The target is a bacterial HNH domain-containing protein.

Target sequence: MKNNYGLPKTELQKIFERDKVCVYCKKKMLGHISDNPRSDWYTIEHLNYLPPWNNPSTVTICCWGCNSSRGNKKIRDWFKTPYCLDKNINEKTVSKFVYRYISDVEDRK

Starting nanobody, numbered sequentially along the chain: QVQLQESGGGLVQAGGSLRLTCALSERIADFIELGWFRQPPGKEREFVASLIVFRGSTHYTDSVKGRFTISRDNAENTLYLQMNSLKTEDTAVYYCAAVDIDSSGSNPGYIYWGQGTQVTVSS

Folding the sequences together gives this model.
Amino acid sequence: MKNNYGLPKTELQKIFERDKVCVYCKKKMLGHISDNPRSDWYTIEHLNYLPPWNNPSTVTICCWGCNSSRGNKKIRDWFKTPYCLDKNINEKTVSKFVYRYISDVEDRK
Amino acid sequence: QVQLQESGGGLVQAGGSLRLTCALSERIADFIELGWFRQPPGKEREFVASLIVFRGSTHYTDSVKGRFTISRDNAENTLYLQMNSLKTEDTAVYYCAAVDIDSSGSNPGYIYWGQGTQVTVSS
């Protein structure tokens, strides 16, 4: 059975094992079958916000609050928003995977 | 197809214990979330406990914290709910639930349900 994003199950498992906390705000994330606020639930985050959606090099896990706040903004532009300033989200506090993506992809454009 | 089968329900006196078992027809690694829900008499189904499979992290509704423990056995493809210090308010049909890993980005994702097992706590 194909997943909703076209990634193999083994790749999804690796991504979930890598991104144990929100890649942006670093808080603990909760599952969807729970009674906690949706803003704390994990969700799939596409760093480039573009197809193909099945590229594991651009797929991360973040909390729904960060995903919703970022939307389709470029990550460095999103860092300038009040949401990120209030939560101390910046290139020095995000996960290594996100930092490398910014350096390798966004900064080189 | 994916099947979940609960067992271990029954009649127990308040203060007693029961252990519920949920047998999964697929490997635990094929799911991203596992959990237990309950439906008290005349009420809607409500959340009890859950875990995220790859992390083993758990979450409980407030009314069962410290009394109930969710756990699993990957080799046996089995989910458990250990229920201690049972109260009459815990009387319900208990359902196990699983979220397919392929639904991990959906909101809501697809949830597989068991048939339920009755737990009755007498005073």
């Amino acid at each position: 059975m194909k997943n909703n994003y076209g990634l193999p199950k083994t790749e999804l498992q690796k991504i979930f094992e890598r991104d144990k906390v929100c890649v942006y705000c670093k808080k603990k994330m909760l599952g969807h079958i729970s009674d906690n606020p949706r803003s704390d639930w994990y969700t799939i985050e596409h760093l480039n916000y573009l197809p193909p959606w099945n590229n594991p090099s651009t797929v991360t896990i973040c909390c729904w609050g960060c995903n919703s706040s970022r939307g389709n903004k470029k990550i460095r532009d999103w860092f300038k928003t009040p949401y990120c300033l209030d939560k101390n989200i910046n290139e020095k506090t995000v996960s290594k995977f996100v930092y490398r993506y910014i350096s390798d992809v966004e900064d080189r454009k | 197809q994916v099947q979940l089968q609960e067992s271990g329900g029954g009649l127990v006196q308040a203060g007693g214990s029961l252990r519920l078992t949920c047998a999964l027809s697929e490997r635990i690694a094929d799911f991203i979330e596992l959990g237990w829900f309950r439906q008290p008499p005349g009420k809607e189904r409500e959340f009890v406990a859950s875990l995220i499979v790859f992390r083993g992290s758990t979450h409980y509704t407030d009314s069962v914290k410290g009394r109930f423990t969710i756990s699993r056995d990957n080799a046996e493809n089995t989910l458990y709910l250990q229920m201690n210090s049972l109260k009459t308010e815990d009387t319900a049909v208990y359902y196990c639930a699983a979220v397919d890993i392929d639904s991990s980005g959906s909101n809501p994702g697809y949830i597989y349900w068991g048939q339920g097992t009755q737990v009755t706590v007498s005073s």

Every structure and binding outcome described here was computed rather than measured.

The first variant was F54->M + S106->D + I111->N. In the binder's CDR2, F54 had rested against target F16 and E17. In CDR3, S106 had hydrogen-bonded to target N4, and I111 had touched target I33. Carrying these mutations, the binder was predicted to interact far more weakly than the starting design, which remained the working design. No reliable bound arrangement emerged, so the loss could not be traced to any one mutation.

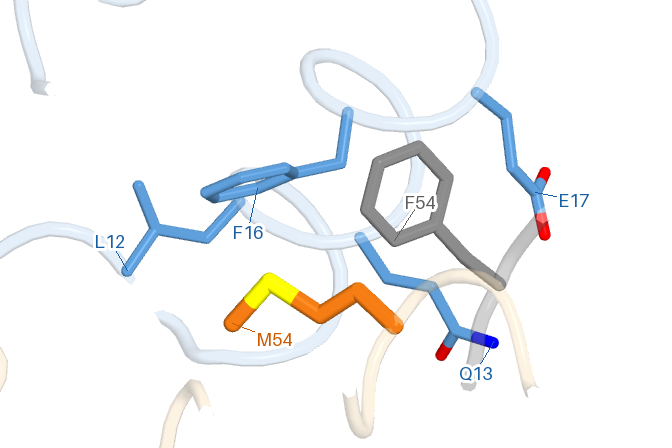
F54->M near target L12, Q13, F16 and E17, with the old side chain gray, the new one orange and target residues blue. Dashes in these pictures mark polar contacts in a single prediction; the discussion ignores those that don't recur across predictions.

Next came I32->T + I52->L + D102->E, one mutation in each CDR. I32 had contacted target F16 and Y42, I52 target G31 and Y42, and D102 target N3 and K9. This variant was expected to bind more tightly and became the working design.

T32 kept the F16 contact and hydrogen-bonded to Y42, while L52 lay against target L30 and Y42. E102 stayed on K9, formed a salt bridge with target K2 and made a backbone hydrogen bond with N3. Binder D30 also gained a hydrogen bond to target Q13. The added polar pairings may have helped, but no single mutation could be credited.

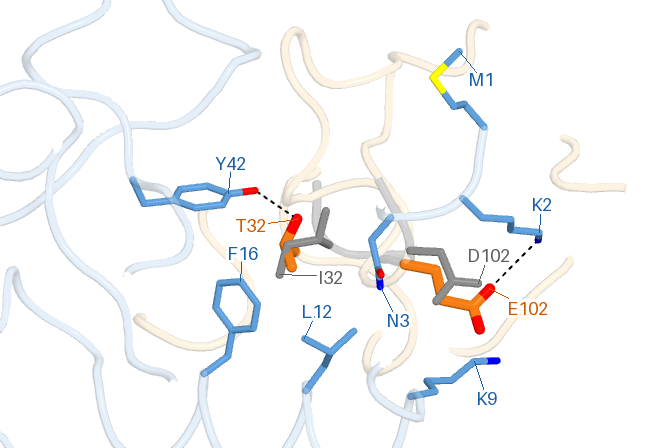
D102->E and I32->T with target K2, N3, K9, F16 and Y42.

E102->S then replaced the glutamate that had engaged target K2, N3 and K9. The modelled complex held about as tightly as before, and E102 was kept. Serine only grazed target N3, N4, K9 and L12, so the salt bridge was apparently dispensable. Exposed charge pairs often add little because water competes for both partners.

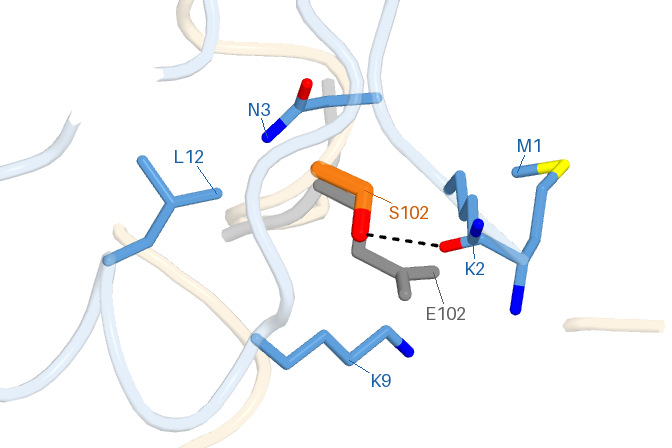
E102->S with target K2, N3, K9 and L12.

E33->F + I101->F + G105->S followed. In CDR1, E33 had sat against target G31, H32, I33 and Y42, hydrogen-bonding to the backbone of H32 and I33 and the side chains of H32 and Y42. In CDR3, I101 had lain along target K9, L12, Q13 and F16, while G105 had hardly reached the target. The combination greatly weakened predicted binding and was dropped.

The binder shifted, and its A29 and D30 lost their hydrogen bonds to target Q13. F101 contacted target L12, F16, Y42 and I44, and S105 hydrogen-bonded to target T43 and N67. F33 still touched the G31 region but made none of glutamate's hydrogen bonds, one plausible cause among several.

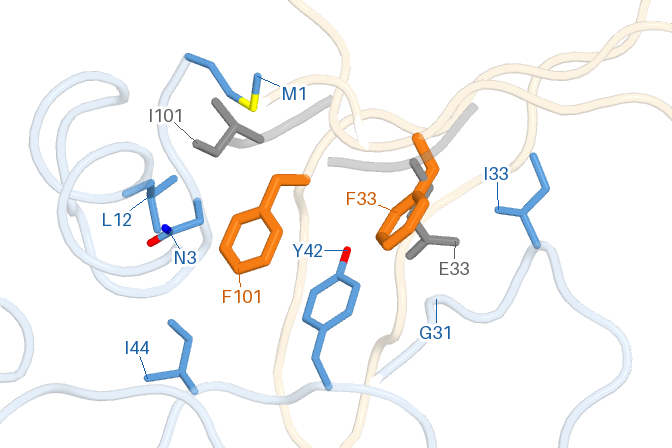
E33->F and I101->F with target L12, G31, I33, Y42 and I44.

V99->T altered a CDR3 residue that had touched target I33. Compared with the working design, it was predicted to reduce affinity sharply, so valine stayed. T99 found no stable contact, the binder moved, and the hydrogen bonds from binder A29 and D30 to target Q13 disappeared, as did one from E33 to target H32. Threonine is nearly valine's shape, which suggested that a hydroxyl was unwelcome in place of a methyl here.

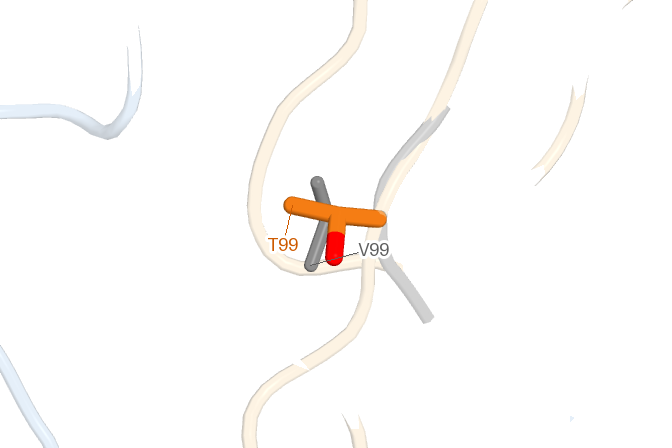
V99->T, with the earlier binder overlaid on the variant and no target residue near enough to draw.

E33->F was then tried alone, replacing the glutamate bonded to target H32, I33 and Y42. With this mutation, the binder formed a far weaker computed interaction, and it was set aside. The ring touched target G31, I33 and Y42, but the binder shifted and its D30 lost a salt bridge to target K9. Hydrophobic contact seemingly could not replace the carboxylate's hydrogen bonds, and this mutation alone was enough for a large loss.

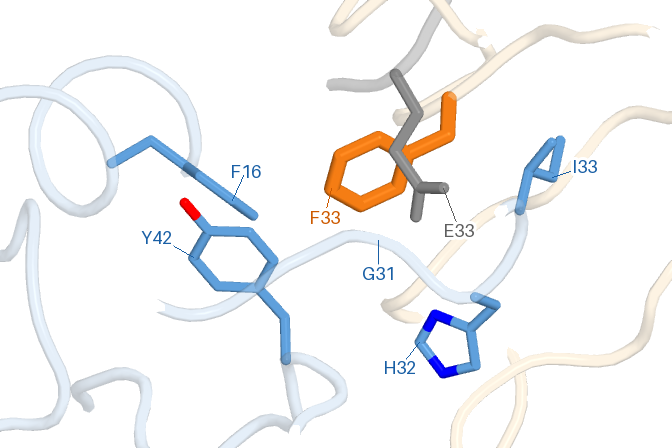
E33->F with target F16, G31, H32, I33 and Y42.

V99->I returned to the valine beside target I33. The variant was expected to bind more tightly and became the working design. I99 leaned on target H32 instead, while binder T32 gained contact with target Y42 and binder H59 with target I33, although E33 let go of I33. Together with the threonine result, this suggested that the position preferred a nonpolar side chain and had room for an extra carbon.

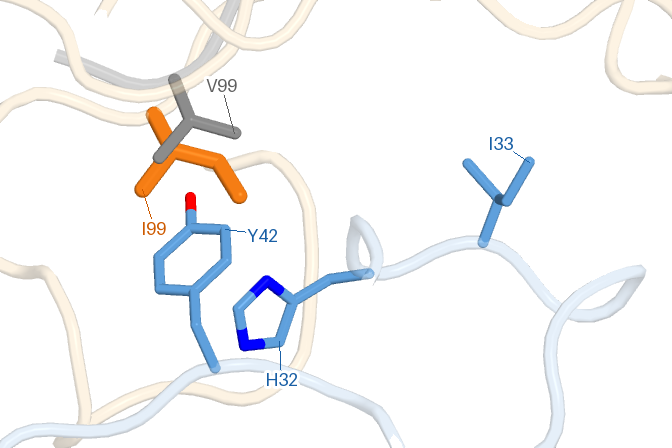
V99->I with target H32, I33 and Y42.

I101->M + G105->L + P108->L changed CDR3. I101 had covered target K9, L12, Q13 and F16, G105 had brushed target T43 and I44, and P108 had rested on target W41 and W64. The complex was predicted to be much less stable, and none of the mutations was kept.

M101 lost K9 and L108 made no lasting contact, whereas L105 reached target N3, Y5, L12 and I44. Losing the proline's tryptophan contacts may have hurt. Replacing both a glycine and a proline could also have changed the loop's preferred shape.

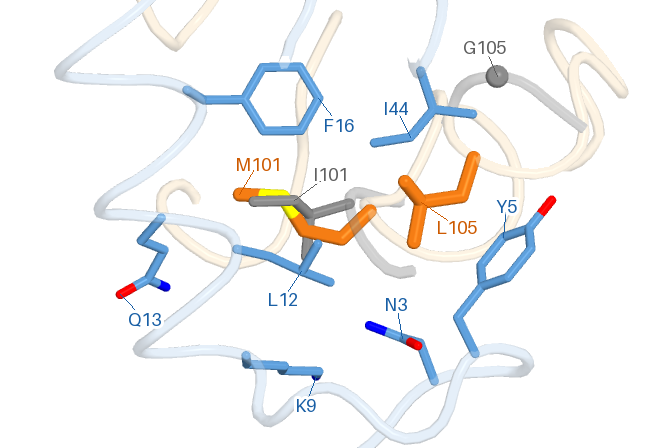
I101->M and G105->L with target N3, Y5, K9, L12, Q13, F16 and I44.

In F54->N + S103->E + P108->L, the outgoing F54 had touched target F16 and made a backbone hydrogen bond to target K20. S103 had only skimmed target N3, and P108 had sat on target W41 and W64. The set strongly weakened modelled binding and was discarded. N54 made only glancing contact with target Q13 and E17, neither E103 nor L108 settled on the target, and binder L52 lost target L30 and Y42. The lost packing against aromatic residues was a likely, though unisolated, cause.

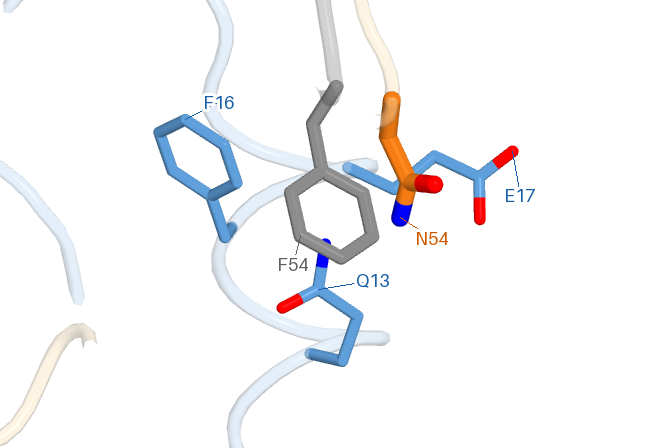
F54->N with target Q13, F16 and E17.

T32->F + F54->P + E102->Y came next. T32 had touched target F16 and bonded to Y42, F54 had engaged target F16 and K20, and E102 had contacted target K2, N3 and K9. Relative to the working design, the predicted affinity fell steeply, and the variant was dropped. The modelling gave no dependable binding position. Crowding at position 32 or a proline constraining CDR2 were possible reasons, but there were no contacts to check them against.

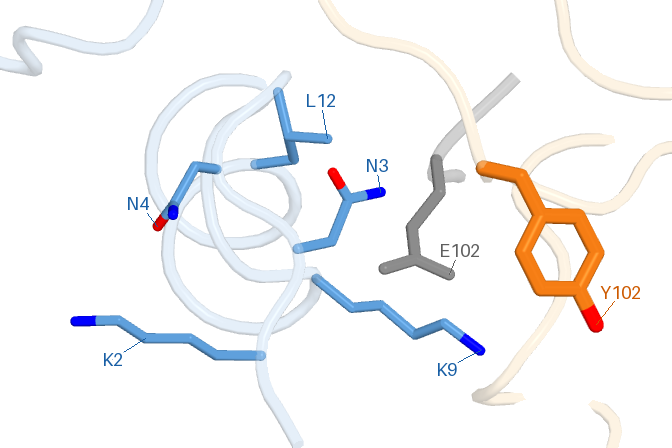
E102->Y with target K2, N3, N4, K9 and L12.

F54->L changed only the residue that had met target F16 and, through its backbone, K20. Carrying leucine, the binder was predicted to interact more weakly, so F54 stayed. L54 still touched F16, but the K20 hydrogen bond vanished, binder L52 lost target L30 and Y42, and binder D30 lost its bond to target Q13. The broad, flat ring probably seated CDR2 better than a smaller aliphatic group could.

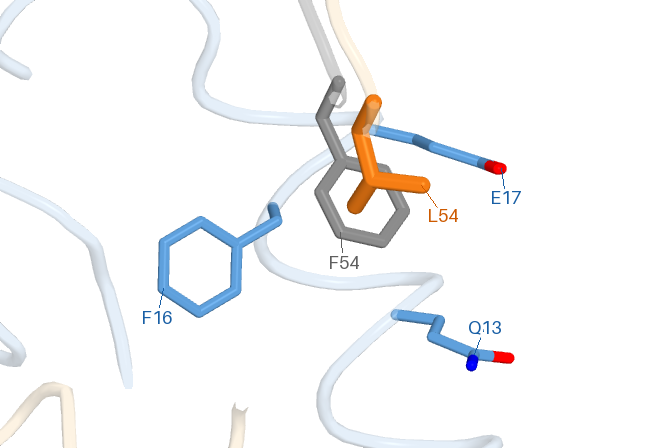
F54->L with target Q13, F16 and E17.

E33->A shortened the side chain that now touched target G31 and H32 and hydrogen-bonded to H32 and Y42. This variant was expected to bind far less tightly and was not kept. No convincing complex was obtained. Since both a small and a bulky nonpolar replacement had fared badly, the missing hydrogen bonds looked a better explanation than size.

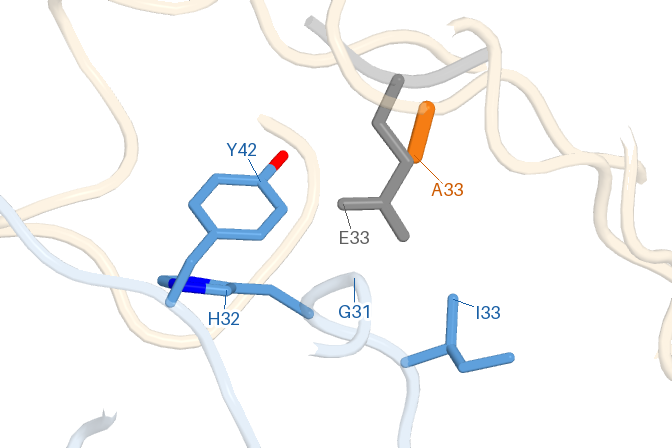
E33->A with target G31, H32, I33 and Y42.

R55->V replaced a CDR2 arginine that had hydrogen-bonded to the backbone of target K20 and lain against target K28. The modelled complex was tighter, and this became the working design. V55 simply rested on K20. Arginine had placed a positive charge close to that of K28, so relieving the repulsion probably outweighed the lost hydrogen bond.

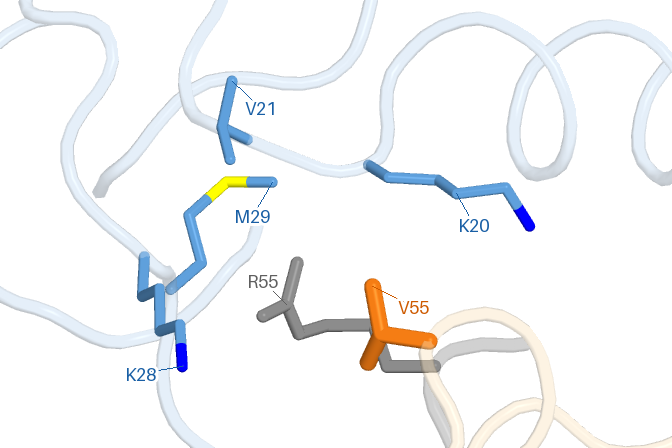
R55->V with target K20, V21, K28 and M29.

S104->L enlarged a CDR3 residue that had touched target F16. It left predicted binding essentially unchanged, and serine was retained. Leucine kept F16 and also reached target Y42 and I44. The contacts did not explain why this extra hydrophobic packing brought no benefit.

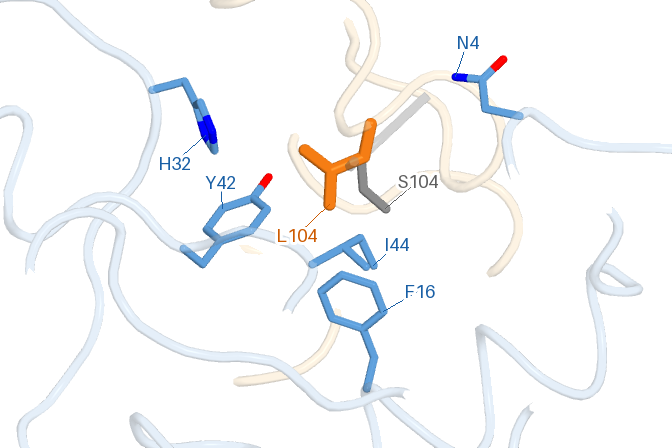
S104->L with target N4, F16, H32, Y42 and I44.

D30->N neutralized the CDR1 aspartate that had formed a salt bridge with target K9 and a hydrogen bond with target Q13. It was predicted to roughly preserve affinity, and the working design kept D30. N30 maintained the Q13 bond, while binder E26 took over the pairing with K9, which may have compensated for the missing charge.

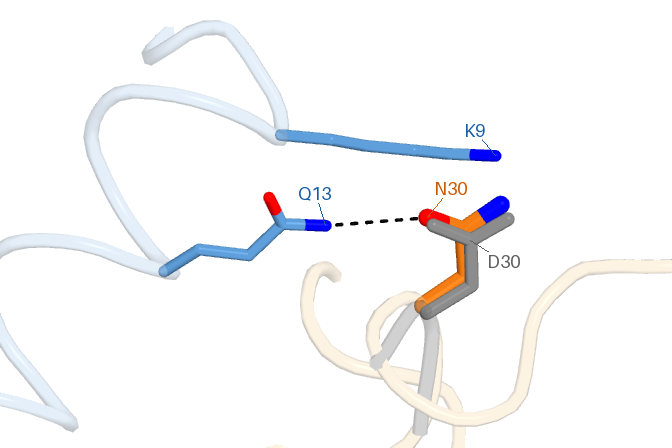
D30->N with target K9 and Q13.

E33->A was tested again, now alongside V55, removing the same contacts with target G31, H32 and Y42. The alanine-bearing binder formed a far weaker computed interaction, and E33 stayed. This time there was a complex to inspect: A33 scarcely reached target I33 and Y42, and binder H59 lost its contact with I33. A methyl group could neither span the gap nor accept hydrogen bonds, which likely explained the loss.

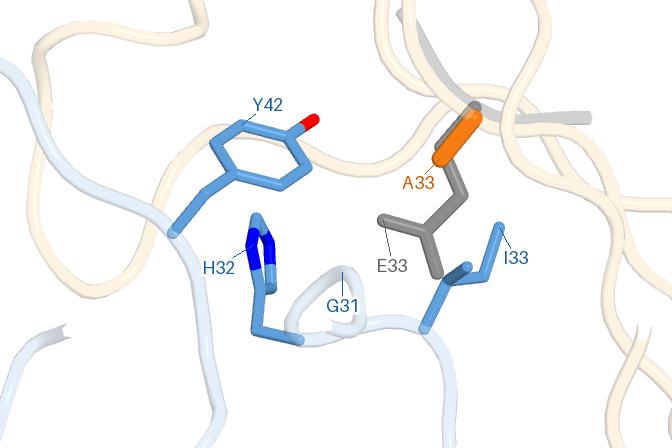
E33->A in the V55 background, with target G31, H32, I33 and Y42.

L52->F put a ring in place of the CDR2 leucine that had touched target L30. The variant was expected to bind much less tightly and was not adopted. F52 contacted target F16, M29 and Y42 rather than L30, and binder I99 lost target H32. The ring may have been too bulky to fit without disturbing neighbouring contacts.

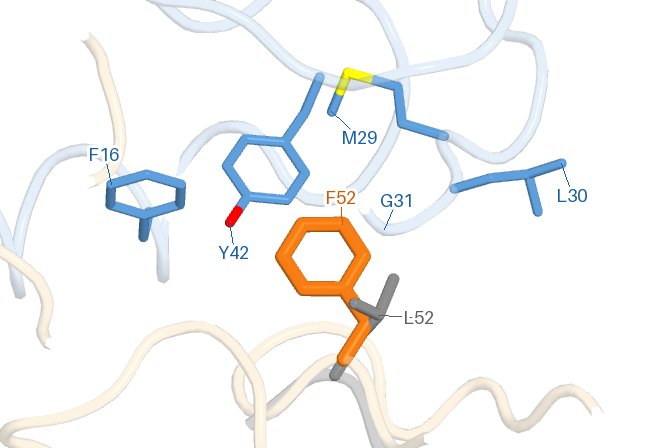
L52->F with target F16, M29, L30, G31 and Y42.

The best design overall carried I32->T + I52->L + R55->V + V99->I + D102->E. It had a confidently modelled interface and was predicted to bind far better than the starting nanobody.

Final sequence: QVQLQESGGGLVQAGGSLRLTCALSERIADFTELGWFRQPPGKEREFVASLLVFVGSTHYTDSVKGRFTISRDNAENTLYLQMNSLKTEDTAVYYCAAIDIESSGSNPGYIYWGQGTQVTVSS

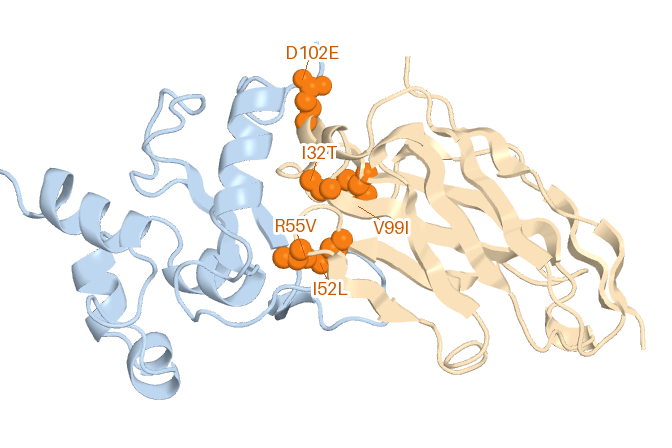
The whole final complex, with the target pale blue, the binder pale orange and side chains that differ from the start as orange spheres.

For this target, the predictions favor a binder built around E33, whose carboxylate hydrogen-bonds to target H32 and Y42. They also favor isoleucine at binder position 99 against target H32, an aromatic ring at 54 against target F16, and a moderately sized aliphatic residue at 52 beside target L30. At 55, near target K20 and K28, they prefer neutral valine to arginine.

Binder T32 on target F16 and Y42, and binder I101 along target K9, L12, Q13 and F16, complete the modelled core, though neither was tested alone. Binder D100 and Y112 also meet target K2. Positions 30, 102 and 104 look more forgiving, since losing a salt bridge or adding packing there made little predicted difference. The changes to avoid are a nonpolar residue at 33, a polar one at 99, a ring at 52, loss of the ring at 54 and a positive charge beside target K28.